# Fitting a nanobody to a DUF1877 protein

How does a binder grip a surface where acidic side chains lie among hydrophobic ones? Covering hydrocarbon is generally favourable, but a carboxylate taken out of water needs a new polar partner. This site on a DUF1877 domain-containing protein from Tsukamurella presents both kinds of chemistry. Every structure and binding outcome here is computed rather than measured.

The target: MSVIACYYRLAPAEYAALYDAGFDPDAWDENADRLEAEGRSVDIDQAHEALEAVLRAQGTAVPVVYAGRPVEDTEIGYGPIMLIPPHEVEAAAAALEARPAEAVITRETVRAAAGIGPVDDWSSADGLDYLRSAHSCLRTLYGAAHRSRQLVVLIMQ

The starting nanobody: QVQLVESGGGLVQAGGSLRLSCAASGSISSLYTMGWYRQAPGKQRDFLAVIRPYGATKYADSVKGRFTISRDNAKNTAYLQMNSLKVEDTAVYYCAAREFGTTVFDYWGQGTQVTVSS

Computed backbone of the complex, before any changes:
Amino acid sequence: MSVIACYYRLAPAEYAALYDAGFDPDAWDENADRLEAEGRSVDIDQAHEALEAVLRAQGTAVPVVYAGRPVEDTEIGYGPIMLIPPHEVEAAAAALEARPAEAVITRETVRAAAGIGPVDDWSSADGLDYLRSAHSCLRTLYGAAHRSRQLVVLIMQ
Amino acid sequence: QVQLVESGGGLVQAGGSLRLSCAASGSISSLYTMGWYRQAPGKQRDFLAVIRPYGATKYADSVKGRFTISRDNAKNTAYLQMNSLKVEDTAVYYCAAREFGTTVFDYWGQGTQVTVSS
């Protein structure tokens, strides 16, 4: 079973419209498709669990990967929509910007991800590239969201 | 610079099967997500399937259970196995690719015609 993490950046007014509409699943799917086509989303695949483990072991103080709070009465894939408000977006953006991916994710630090899939050997070139790419994608997403005064929603699916 | 070349299209009777291939070249890597779309005459391009770097897939409801996407990273090739084909599956089939993390497909093949006759 493969659970993937997708992050979407939205203006507060866009979120308010979805919230006022009750997060109808079909309406969310249409909005997700639009946001994806507009380049306002990031899909880090199955990298979320390993990246979380590495960031926690490195002392990252703010939530980045498993961030936000559940939106009541939503059910998309493997749980509710997670809302990351603008001030938490700012904190996550700052945390990711503080150190480049290559400094955070090394052959030594990925030992924290041992036994976590989908990569068999996280210290391999492929394993490092996978996690570094996920880190960089999140940094770009949170950075863009912060600069535009947006919030982020996380969907596990 | 990624180039995608589809092959395996053709004429097939309803109920039959075809396997499409998409060979990728250039600055492609195993971290790209590969996908298949199709476009019937007079219609917009429809999503069919994607396969992510470590095998996670998604299918359009209209083809789920009949079509299977797969990839061979050693050959930088994605496949679409199409079974139980229907006349409604007649279209030009396009391979697409996107970089890791992105959700916009920037690279597209030229397409291969699939025609399903009754």

Residues are numbered sequentially along each chain, not by an antibody scheme. All substitutions are in the binder, and each candidate is made from and compared with the template, the best design so far.

## CDR3 beside the target's strand

Problem: What do R98K and G101L do together in CDR3?

Solution: The modelled interaction gets much weaker. In the template, R98 forms a salt bridge with target D43, and G101 hydrogen-bonds to that residue backbone to backbone. The candidate cannot be placed reliably, so we cannot tell which change is responsible.

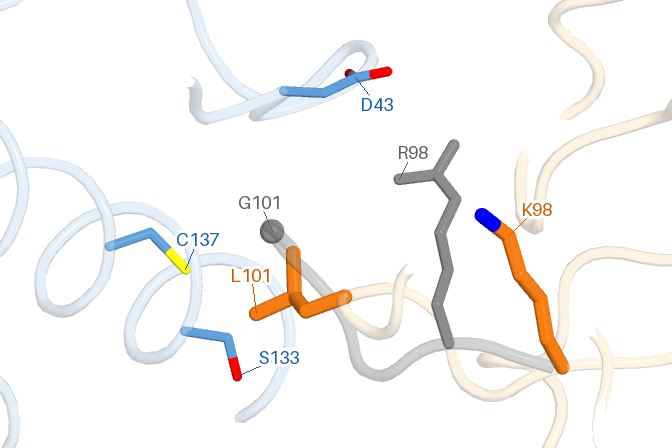
R98K and G101L near target D43, S133 and C137, with old side chains gray, new ones orange and target residues blue. Here and below, any dashes link polar atoms that lie close in one sampled model; a bond that most other predictions lack is treated as absent in the text.

Problem: How about G101I with T103W in the same loop?

Solution: This pair is expected to hurt badly. The template's T103 rests against target E36 and hydrogen-bonds to S41. Two bulky side chains may crowd the loop off that strand, though there is no dependable pose to show it.

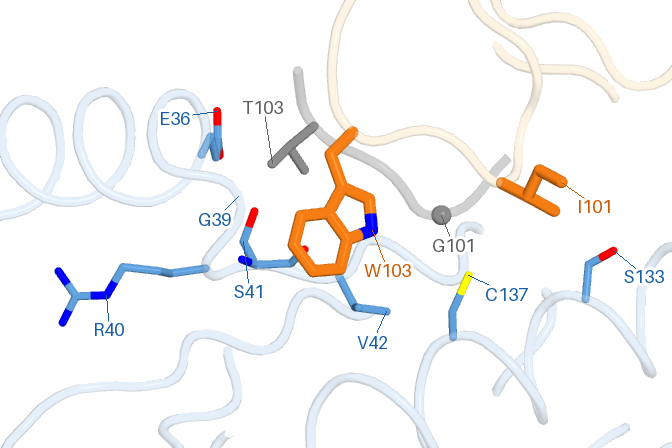
G101I and T103W amid target residues including E36, S41, V42 and C137.

Problem: What happens between those positions, with T102N?

Solution: It is predicted to be beneficial, and N102 enters the template. T102 has no consistent partner, and asparagine only grazes target D43. Binder T103, however, gains packing against target V42 and D43, suggesting that the loop settles better.

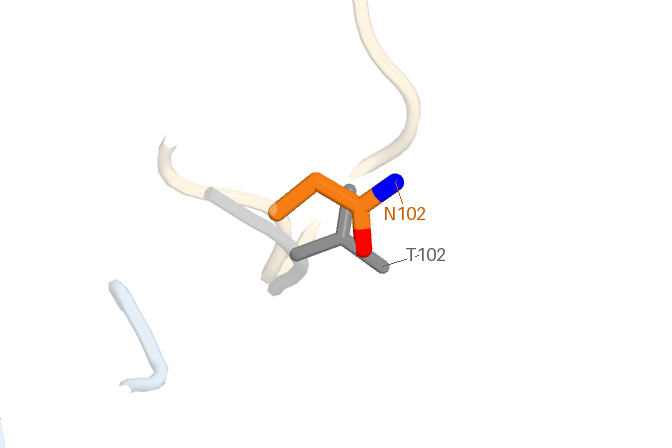
T102N, with no target residue near enough to draw.

## The sides of the interface

Problem: Suppose we combine L31I in CDR1 with R52P in CDR2?

Solution: The prediction is strongly deleterious, with no trustworthy pose. The template's L31 lies against target D129 and Y130, while its R52 packs against target I4 and D45 and forms salt bridges with D43 and D45. Proline offers neither that reach nor that charge, although L31I may contribute too.

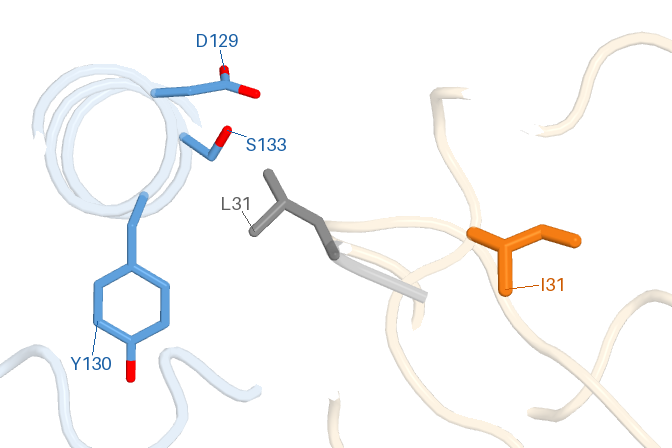
L31I laid onto the template's pose, beside target D129, Y130 and S133.

Problem: What follows from R52T with G101A?

Solution: The modelled interaction weakens greatly, and the binder's placement is uncertain. Both original residues engage target D43, so the pair may disturb its side-chain and backbone partners at once.

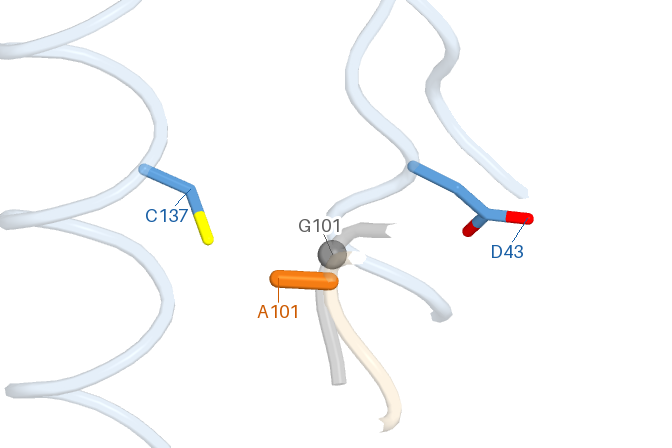
G101A laid onto the template's pose, near target D43 and C137.

Problem: And R52N alone?

Solution: It is expected to hurt severely, and no convincing complex emerges. Here the effect belongs to position 52. Asparagine is polar, but probably too short to replace arginine across target I4, D43 and D45.

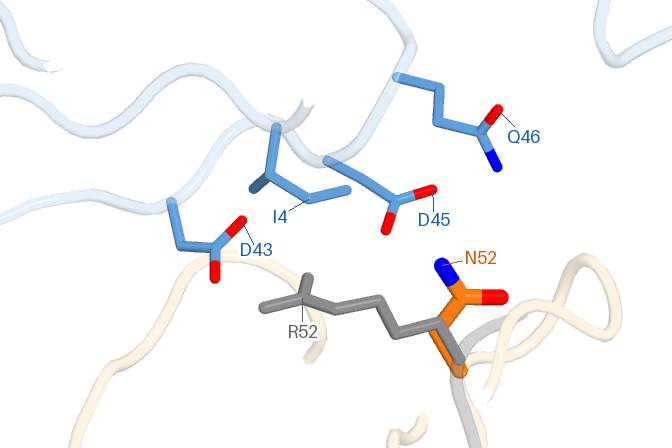
R52N laid onto the template's pose, with target I4, D43, D45 and Q46.

## Across the three loops

Problem: How do Y54I in CDR2 and F100Y in CDR3 fare?

Solution: Together they are predicted to be deleterious. I54 keeps tyrosine's contacts with target P118, V119 and Y130 and adds W122. Y100 keeps phenylalanine's contacts with target I44, D45, Y130, S133, A134 and C137, adding a hydrogen bond to the I44 backbone. These contacts do not explain the decline.

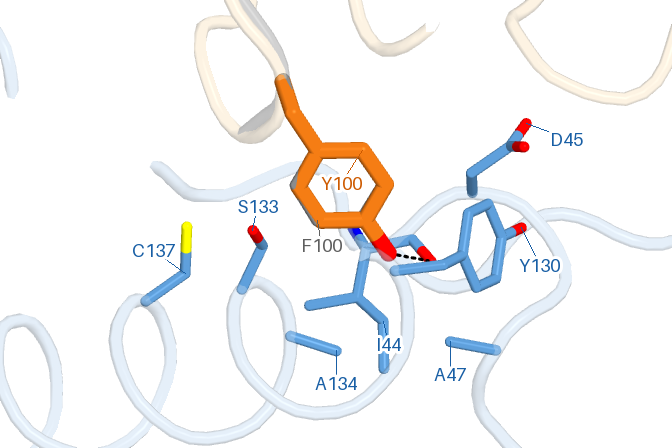
F100Y among target residues including I44, Y130, A134 and C137.

Problem: What about L31Y with R52K?

Solution: The modelled interaction becomes far weaker, without a reliable pose. Lysine preserves the charge facing target D43 and D45 but lacks arginine's flat, multiply hydrogen-bonding tip. Alternatively, tyrosine may fit poorly beside target D129 and Y130.

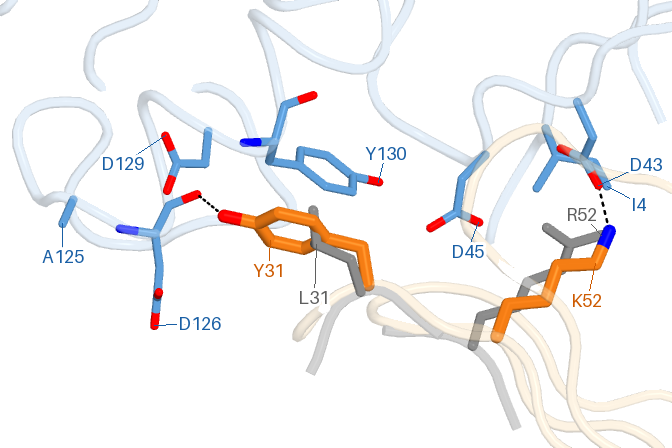
L31Y and R52K near target residues including I4, D43, D45, D129 and Y130.

Problem: Where does L31R with T103N take us?

Solution: The combination is expected to hurt. R31 gains a salt bridge to target D129 but gives up leucine's contact with Y130. N103 retains target E36 and the hydrogen bond to S41, yet loses packing along S41, V42 and D43. The new charge pair apparently fails to repay the lost packing.

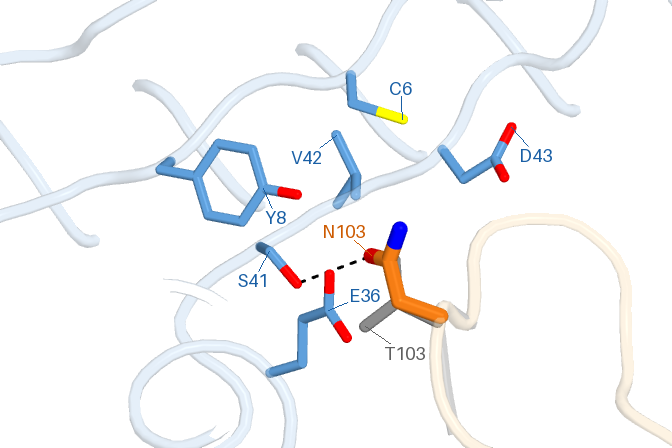
T103N beside target residues including E36, S41, V42 and D43.

Problem: What if R98K accompanies G101D?

Solution: This is predicted to be highly deleterious, and the complex is unresolved. Both of these positions contact target D43 in the template, and the new aspartate could repel it. Since every G101 substitution so far has a companion, a need for glycine remains an inference.

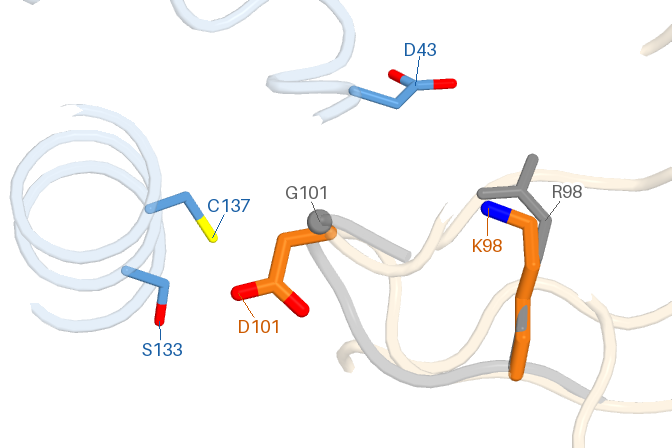
R98K and G101D laid onto the template's pose, near target D43, S133 and C137.

Problem: What does F100T do by itself?

Solution: The modelled interaction gets much weaker. Threonine still touches target I44 and Y130 and makes a backbone hydrogen bond to S133, but packing against D45, S133, A134 and C137 disappears. Binder V104 also loses target E36. A small side chain probably leaves this largely hydrophobic pocket underfilled.

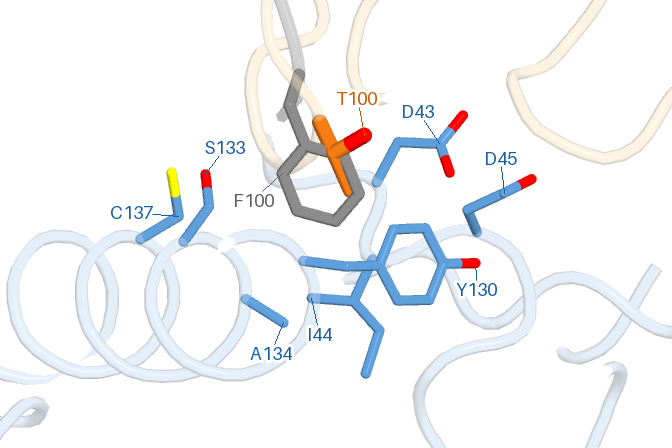
F100T among target residues including I44, Y130, S133, A134 and C137.

## CDR2 and its neighbours

Problem: How does L31S with R52F turn out?

Solution: It is expected to hurt greatly, and no pose can be trusted. Serine offers less surface than leucine to target D129 and Y130, while phenylalanine gives D43 and D45 no polar partner. Either could matter.

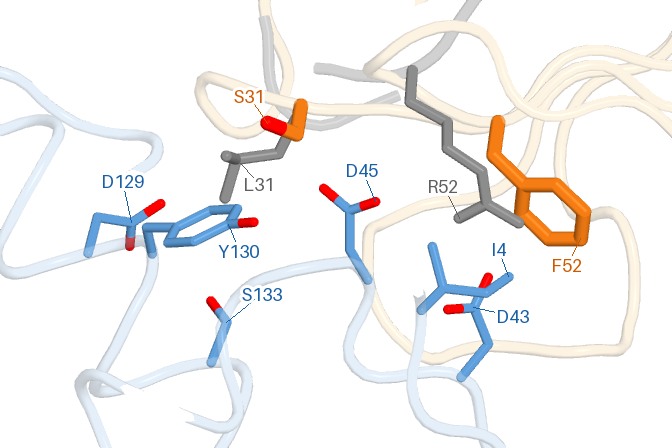
L31S and R52F with target I4, D43, D45, D129, Y130 and S133.

Problem: How does R52Y with P53I turn out?

Solution: The modelled interaction gets stronger, and both substitutions join the template. Y52 trades arginine's salt bridges for a hydrogen bond to target D43, with its ring against I4, D43 and D45. Where P53 only brushes target D45, I53 leans on target Y130.

Nearby, binder Y54 gains target W122, and binder A56 gains packing and a backbone hydrogen bond with target Q46. The loop seems to fit better as a whole, so neither substitution takes sole credit. In this setting, position 52 needs no positive charge.

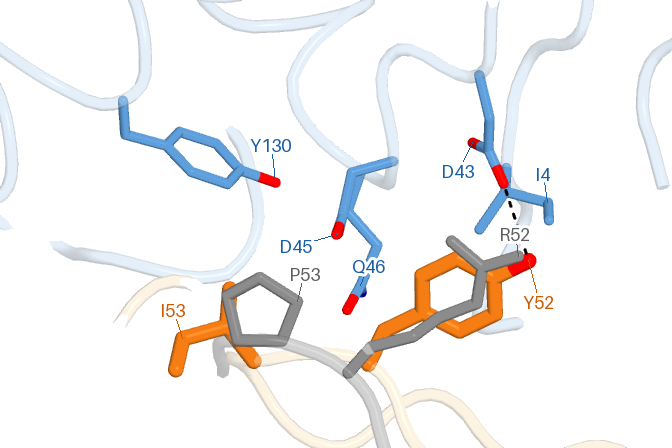
R52Y and P53I beside target I4, D43, D45, Q46 and Y130.

Problem: What does Y52D do to this template?

Solution: It is predicted to be severely deleterious, leaving no credible placement. Aspartate removes the ring that covers target I4 and would bring negative charge beside D43 and D45, where repulsion is likely.

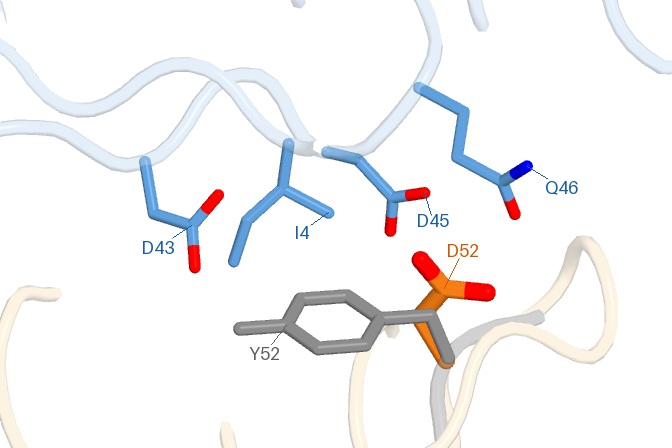
Y52D laid onto the template's pose, near target I4, D43, D45 and Q46.

Problem: Further along CDR2, what about A56I?

Solution: The prediction is neutral, and the template keeps alanine. Isoleucine retains target S2 and Q46 and adds V3, but loses the backbone hydrogen bond to Q46. Binder I53 gains target D45, while binder Y52 lets go of target D43. Gains and losses plausibly cancel.

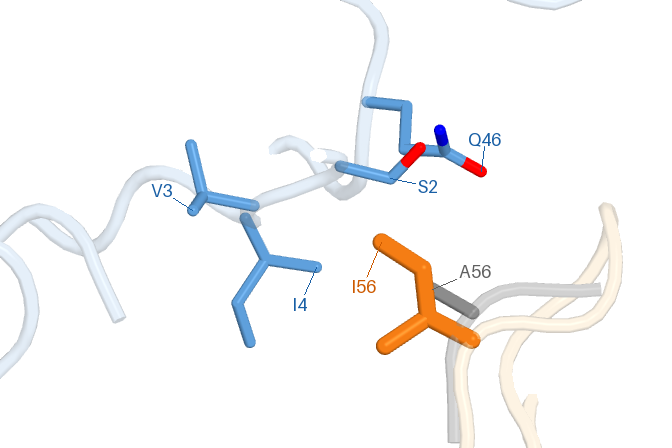
A56I with target S2, V3, I4 and Q46.

Problem: What comes of T33I in CDR1 with G55M in CDR2?

Solution: The modelled interaction weakens sharply, and the binder adopts a different pose. T33 and G55 lightly touch target D45 and Q46, respectively. Afterwards, I33 has no steady partner and M55 merely skims target M82. Residues with little direct contact may still shape the loops.

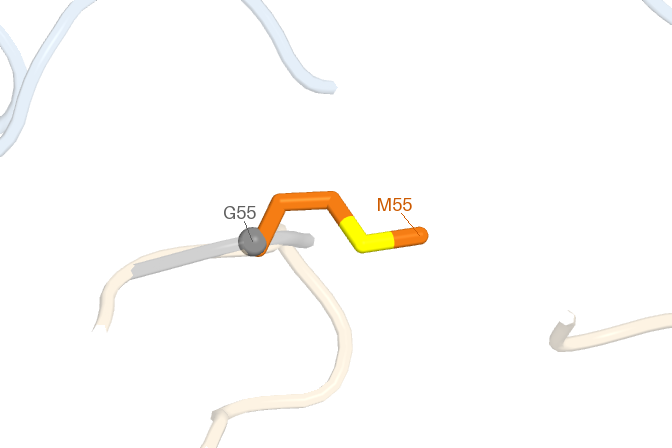
G55M with the old binder laid onto the candidate's pose, and no target residue near enough to draw.

## The pocket between strand and helix

Problem: What is the effect of E99P with F100M in CDR3?

Solution: The pair is expected to help, and both are carried into the template. Position 99 has no steady target contact before or after, and M100 keeps phenylalanine's partners except target D45. Binder Y32 now packs against target Y130 and hydrogen-bonds to its backbone.

In exchange, binder L31 loses target Y130, binder K58 its hydrogen bond to target Q157, and binder T103 its packing against target S41. Proline may stiffen the loop or usefully remove a negative charge, and flexible methionine may adapt to the pocket, but their effects cannot be separated.

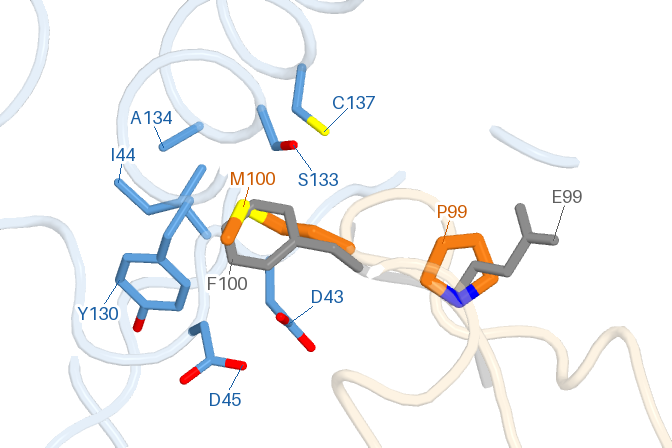
E99P and F100M near target residues including I44, Y130, S133, A134 and C137.

Problem: What is the effect of A56T in CDR2 with M100L?

Solution: They are predicted to be strongly deleterious. T56 hydrogen-bonds to target Q46 but loses alanine's backbone bond and its packing against I4 and Q46. Leucine gains target D45 but misses C137. Binder Y32 shifts its hydrogen bond from target Y130 to D129, and binder T103 gains packing on target S41 and V42. Branching may fit poorly at either substituted position.

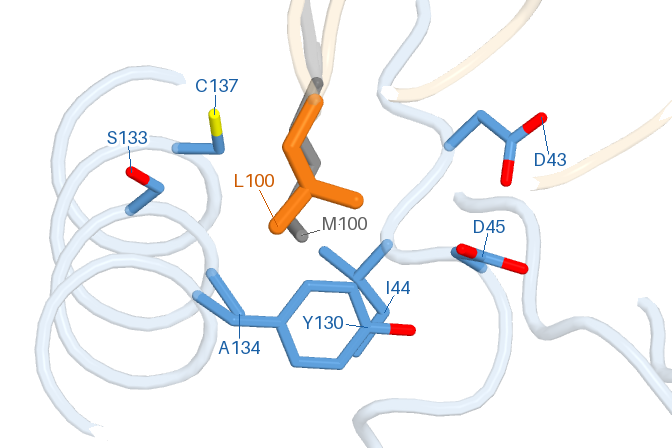
M100L among target residues including I44, D45, Y130, A134 and C137.

## What the target's surface asks for

The best design carries R52Y, P53I, E99P, F100M and T102N. Its modelled interaction is far stronger than the starting one, and its interface is predicted with confidence.

Its sequence: QVQLVESGGGLVQAGGSLRLSCAASGSISSLYTMGWYRQAPGKQRDFLAVIYIYGATKYADSVKGRFTISRDNAKNTAYLQMNSLKVEDTAVYYCAARPMGNTVFDYWGQGTQVTVSS

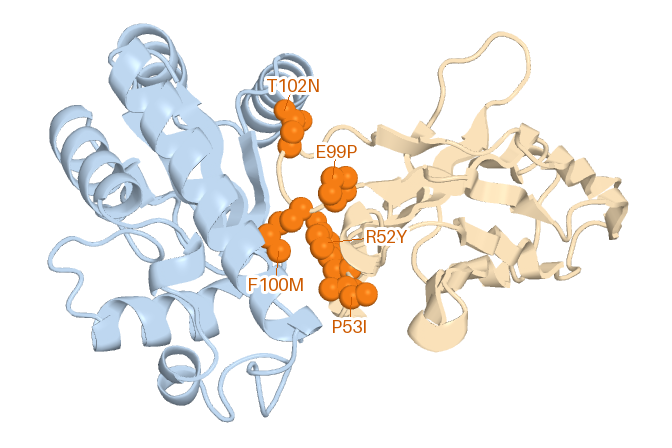
The whole final complex, with the target pale blue, the binder pale orange and side chains that differ from the start as orange spheres.

The predictions favor surrounding target D43 with binder partners: a salt bridge from R98, a backbone hydrogen bond from G101 and packing from a compact T103. At binder position 52, they favor a long side chain with a flat group and a hydrogen-bond donor, either arginine or, better, tyrosine accompanied by I53.

They also favor covering target Y130 with the binder's aromatic and aliphatic Y32, I53 and Y54, while A56 meets target Q46. Binder position 100 does best with a hydrophobic side chain spanning target I44 to C137, either phenylalanine or, better, methionine accompanied by P99. Binder N102 appears to help indirectly.

The clearest things to avoid are short polar or acidic residues at binder position 52 and a small residue such as threonine at 100. Replacing G101 or L31 also looks risky, though that evidence comes only from paired substitutions. On this acidic surface, an added salt bridge or hydrogen bond is not expected to help reliably when packing is lost with it.